A tyrosine stands out on one loop of the target, a bacterial ABC-type quaternary amine transporter, with a second tyrosine and a tryptophan close by in the chain. Other loops and some helical residues complete the site. The binder is a helical minibinder of 68 residues.

Target sequence: MELLVKNLSKQFGDKTVLEDINFSMQSGEFVTFVGSSGCGKSTLLRLIAGLDHPSSGSIHVDGSTVQGPGPDRGMVFQKYSLYPWLNAADNVSFGMRLQGMTSNDVRDRTAYFLEVVGLQDAATKLPRELSGGMQQRVAIARALATNPSVLLLDEPFGALDLQIRETMQDFLLNLWQRTGLTVLLITHDVEEALVLAQRVHVLAPNPGRIIRSLDVILDKSDLDQLRLSSDFLQLRRSLATSLRQLEPTIG

Starting binder sequence: MLEEYEKQLKNILEITDEQLERIIKRLRRDIKEKQEKGEEDEELWGGLSFFYQVLMGERYRRRKEKKQ

Every structure and binding outcome here comes from computational prediction, and none has been measured. Each design adds substitutions to the baseline, the best binder up to that point.

The first design is L13W+G46F, in binder helices 1 and 3. The starting binder cannot be placed reliably on the target, so neither old residue has contacts to describe. Predicted engagement of the target wanes. The variant's placement is also uncertain, which leaves no structural explanation, and the start remains the baseline.

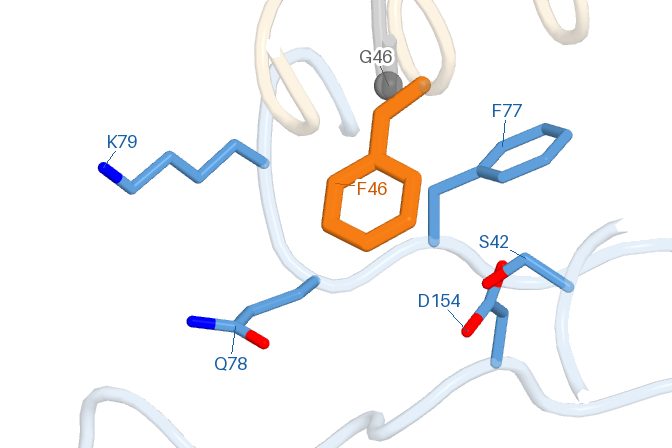
G46F near target F77, Q78 and K79, with the old side chain in gray, the new one in orange and target residues in blue. Throughout, dashed lines are the polar contacts of just the one model drawn; the text counts only contacts that most of the models share.

F50L+G57V changes two helix 3 residues, again with no dependable contacts beforehand. Predicted binding improves greatly, and the pair becomes the baseline. The binder now has a defined position, with its L50 against target Y80 and Y83 and its V57 against target G70 and P71. Leucine may fit the tyrosine loop better, while valine adds nonpolar surface where glycine offers none, but their shares cannot be separated.

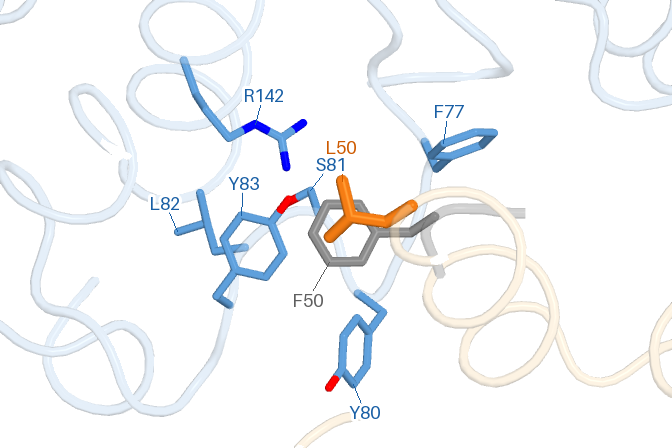
F50L among target F77, Y80, S81, L82, Y83 and R142.

V54D replaces a helix 3 valine that rests on target F94. The modelled complex is more stable, so the substitution is kept. The aspartate hydrogen-bonds to target Y83 and lies against F94 and L98. On helix 1, binder L9 gains contact with target Y83 and F94, and binder I12 with target L98. A directional bond to the tyrosine probably helps seat both helices.

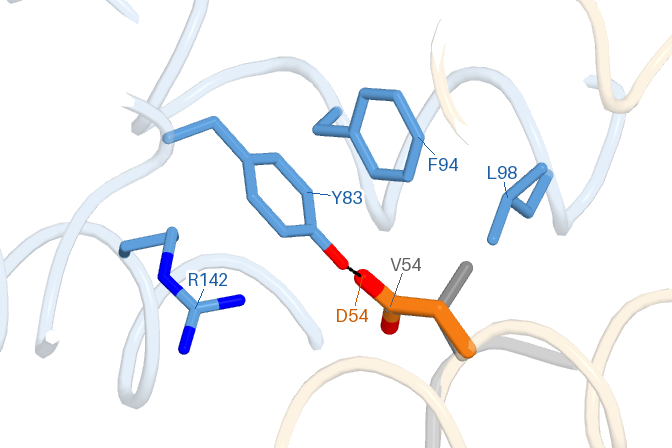
V54D with target Y83, F94, L98 and R142.

D54F exchanges that aspartate, with its bond to target Y83, for an aromatic ring. Grafting it onto the baseline greatly loosens the predicted grip, and D54 stays. The phenylalanine touches target Y83, F94, G95 and L98 but cannot make the hydrogen bond. Binder I12 also loses target L98, and binder E42 loses target K79. Nonpolar bulk appears to be a poor replacement for a polar partner here.

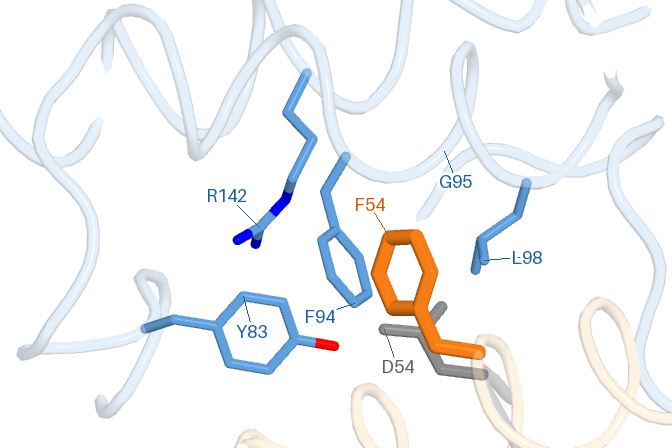
D54F beside target Y83, F94, G95, L98 and R142.

Further along helix 3, M56F alters a methionine that contacts target P69. The computed association seems to improve, and F56 joins the baseline. The ring covers target G68 as well as P69, although binder V57 loses a contact with target L98. A glycine-proline stretch offers exposed backbone and a nonpolar ring, which plausibly suit a flat, rigid side chain.

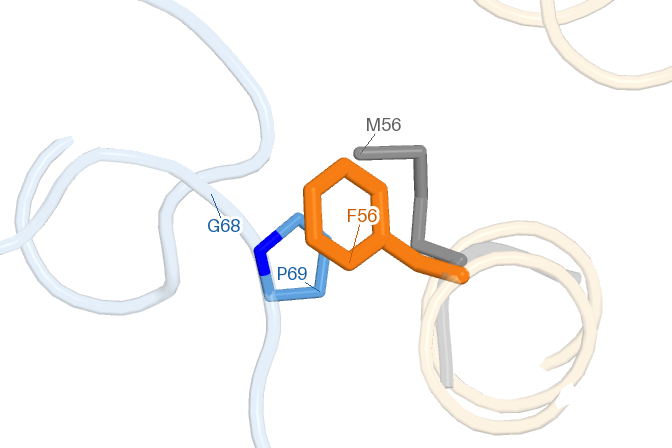
M56F next to target G68 and P69.

L9V shortens a helix 1 residue nestled among target Y83, W85 and F94. The predicted strength of binding shrinks, so leucine is retained. Valine reaches the same residues, but hydrogen bonds disappear from binder E6 to target Y80 and from the binder's L50 backbone to target Y83. Binder L2 moves from target Y80 to Y83 and W85, and binder V57 regains target L98. The shorter side chain may make the binder shift to keep its packing.

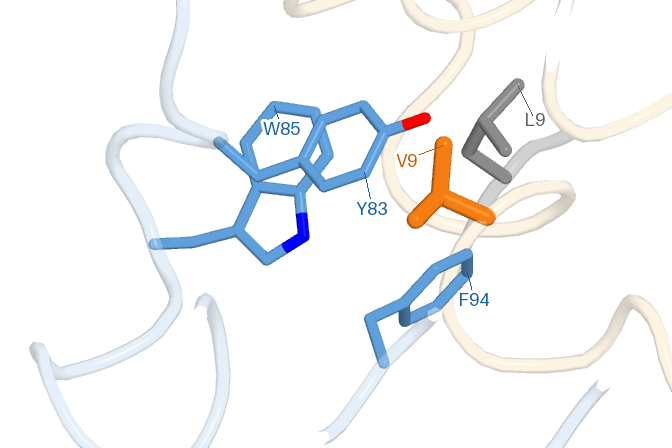
L9V among target Y83, W85 and F94.

E36R+L50F pairs a helix 2 position that has no lasting target contact with one at the heart of the interface, where binder L50 meets target L82, Y83 and R142 and bonds to Y83 through its backbone. Predicted engagement wanes sharply, and both substitutions are dropped. R36 still finds no steady partner. F50 touches those same target residues plus F77, Y80 and S81, but lacks the backbone bond. Crowding by the ring would agree with the earlier F50L+G57V result, though the charge reversal could contribute.

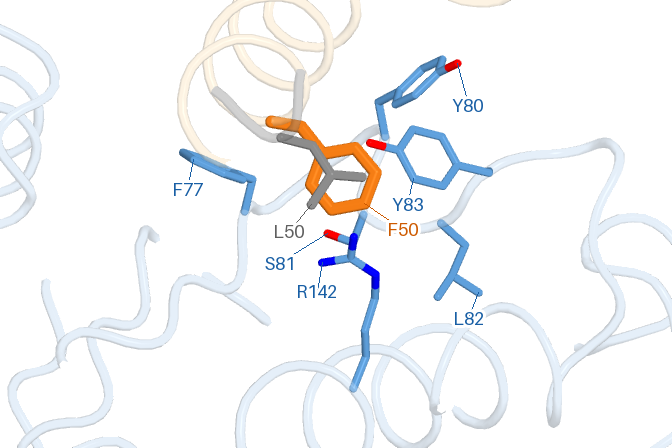
L50F with target F77, Y80, S81, L82, Y83 and R142.

Q53H changes a helix 3 glutamine that lies against target P69 and M75 and hydrogen-bonds to the backbone of G70 and R73. Predicted binding roughly holds, and the baseline keeps glutamine. Histidine preserves the packing and the G70 bond, while the R73 bond goes, as does binder L50's contact with target L82. What remains is apparently enough.

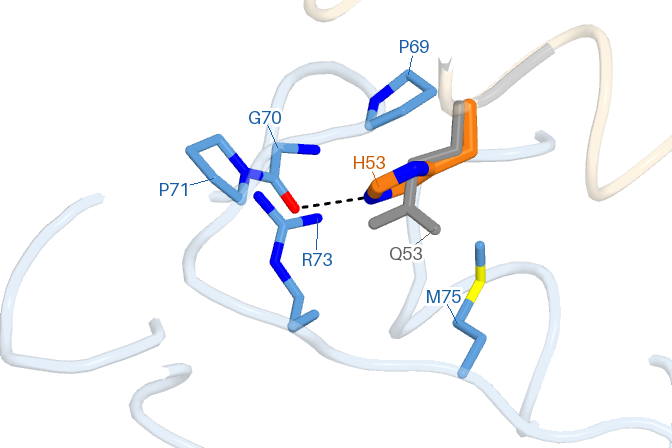
Q53H near target P69, G70, P71, R73 and M75.

R59Q removes a charge from a helix 3 position with no persistent target contact. The modelled complex is about equally stable, and the substitution is not adopted. Glutamine finds no partner either, as expected for a position outside the interface.

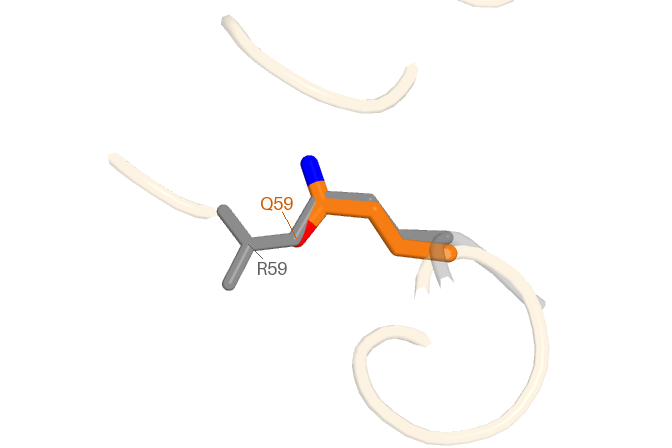
R59Q, with no target residue close enough to draw.

D54F+E58I replaces two acidic residues on helix 3. In the current baseline, D54 forms a salt bridge with target R142 besides its bond to Y83, while E58 only grazes target L98. The predicted grip loosens greatly, and the pair is discarded. I58 settles against target L98 and binder V57 reaches L98 and Q99, but F54 makes neither polar interaction. Binder I12, E43 and L50 also lose target L98, K79 and L82, respectively. Given its earlier effect alone, D54F is the likely cause.

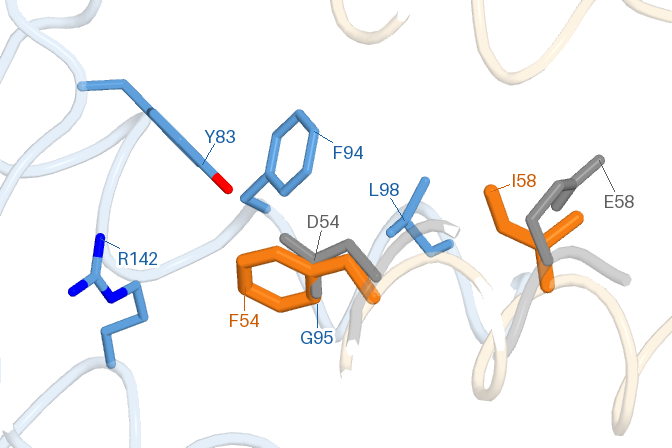
D54F+E58I with target Y83, F94, G95, L98 and R142.

K10M changes a helix 1 lysine that leans on target W85. The computed association seems to hold, and the baseline is unchanged. Methionine leans on the same tryptophan, suggesting that this contact uses the aliphatic chain and has little need of the charge.

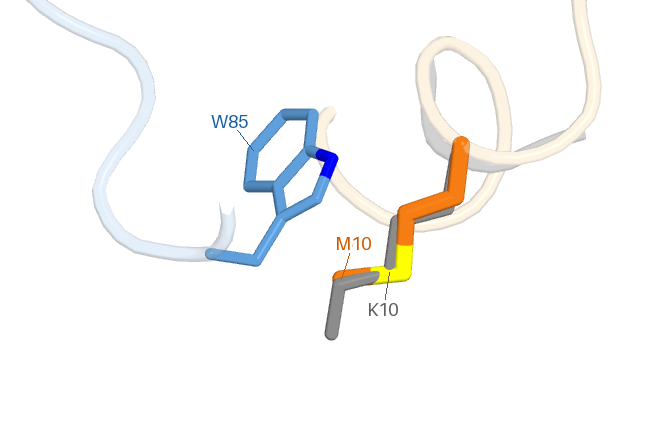
K10M beside target W85.

L9Y+E36Y+G46Y+S49W puts aromatic residues on all three helices. Beforehand, binder L9 sits among target Y83, W85 and F94, and binder E36 has no regular partner. Binder G46 skims target F77, K79 and Y80, and binder S49 touches F77. The predicted strength of binding shrinks greatly, and none is kept.

Binder Y9 leaves target Y83, adding L86 and a hydrogen bond to R97. Binder Y46 meets target F77, Q78 and K79 and bonds to Q78, binder W49 spreads to target R46 and L51, and binder Y36 stays unengaged. Binder L2 and I12 gain target W85 and F94, respectively, but the binder loses its E6 bond to Y80, its K10 contact with W85 and its E42 contact with K79. The combined bulk may displace the binder, though no single substitution can be blamed.

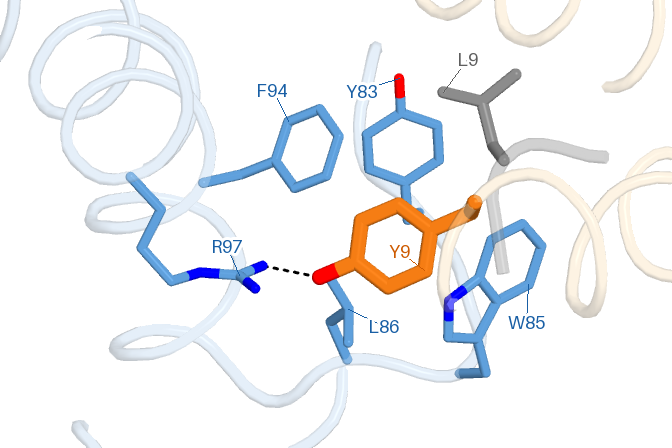
L9Y among target Y83, W85, L86, F94 and R97.

Q35A trims a helix 2 glutamine that touches target F12. Predicted engagement persists essentially unchanged, and glutamine stays. Alanine still reaches F12, so the amide seems to add little.

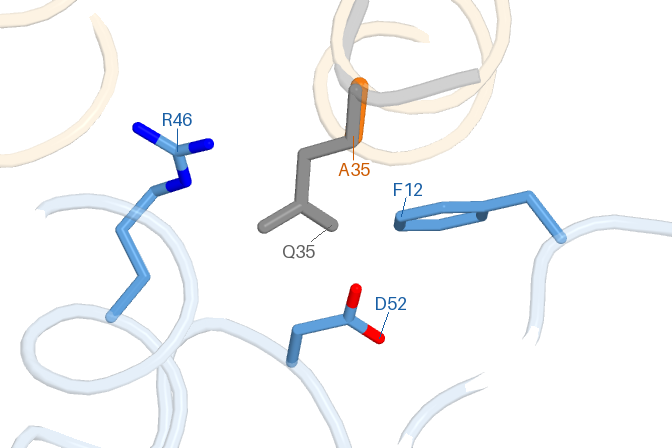
Q35A near target F12, R46 and D52.

F51V shrinks a helix 3 residue lying against target Y80 and Y83. Predicted binding worsens, so F51 remains. Valine only brushes Y83, and binder E42 loses target K79. Spanning both tyrosines probably takes a larger side chain.

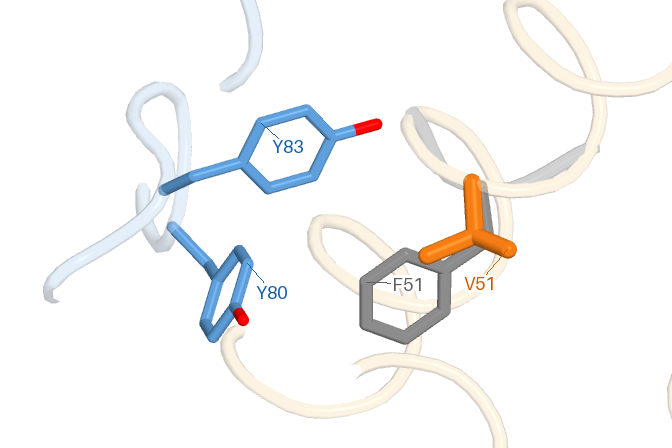
F51V beside target Y80 and Y83.

K10M+L13F+E42P+E58F involves helices 1 and 3. Binder K10 rests on target W85 and binder E42 on target K79, while binder L13 and E58 scarcely reach target L98. The modelled complex is more stable, and all four are carried forward. M10 keeps target W85, F13 covers target R97 and L98, P42 meets target Q78 and K79, and F58 sits against L98. Binder I12 also gains target F94. Since K10M alone is neutral, the gain probably lies with the others, perhaps through fuller burial of L98 or a proline steadying the start of helix 3.

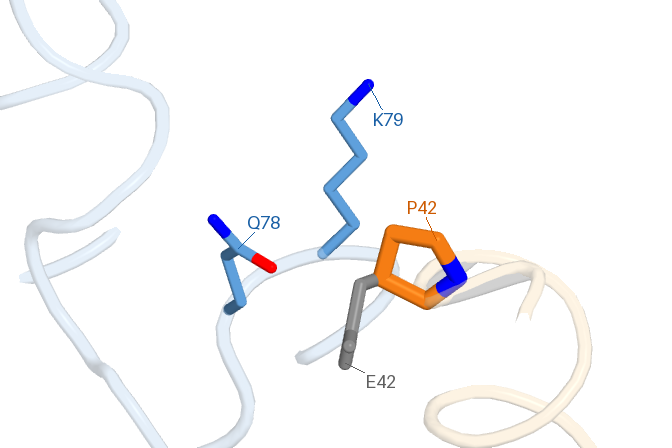
E42P next to target Q78 and K79.

This design is the best overall, with a confidently modelled interface and far better predicted binding than the start. It carries K10M+L13F+E42P+F50L+V54D+M56F+G57V+E58F.

Final binder sequence: MLEEYEKQLMNIFEITDEQLERIIKRLRRDIKEKQEKGEEDPELWGGLSLFYQDLFVFRYRRRKEKKQ

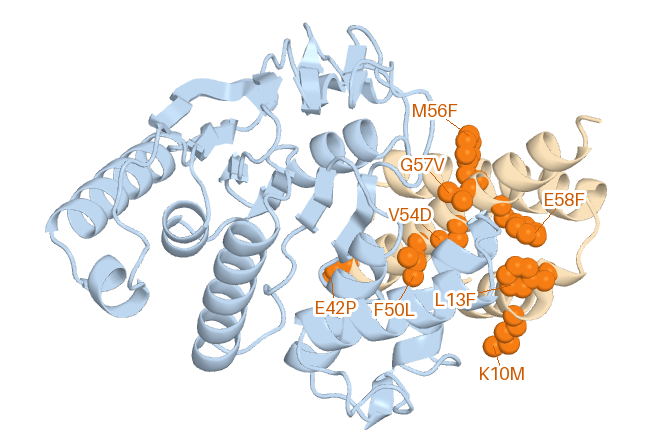
The final complex, with the target in pale blue, the binder in pale orange and side chains that differ from the start as orange spheres.

The predictions favor a binder that surrounds target Y83 with well-fitted nonpolar side chains and a polar anchor. That anchor is aspartate at binder position 54, paired with target Y83 and R142. Around it, they favor leucine at binder position 9, phenylalanine at 51 and, on evidence from paired substitutions only, leucine at 50. Along the target loop around P69, they favor an aromatic ring at binder position 56 and accept glutamine or histidine at 53 to bond with the backbone. Valine at 57, proline at 42 and phenylalanines at 13 and 58 belong to favorable combinations, although none is tested alone. Binder positions 10, 35 and 59 tolerate the substitutions tried.

The predictions argue against a nonpolar residue at 54, against shortening 9 or 51 to valine, and probably against phenylalanine at 50 or large aromatics added together at 9, 46 and 49. On this surface, a side chain that touches more of the target can still lower predicted binding when existing hydrogen bonds are lost along the way.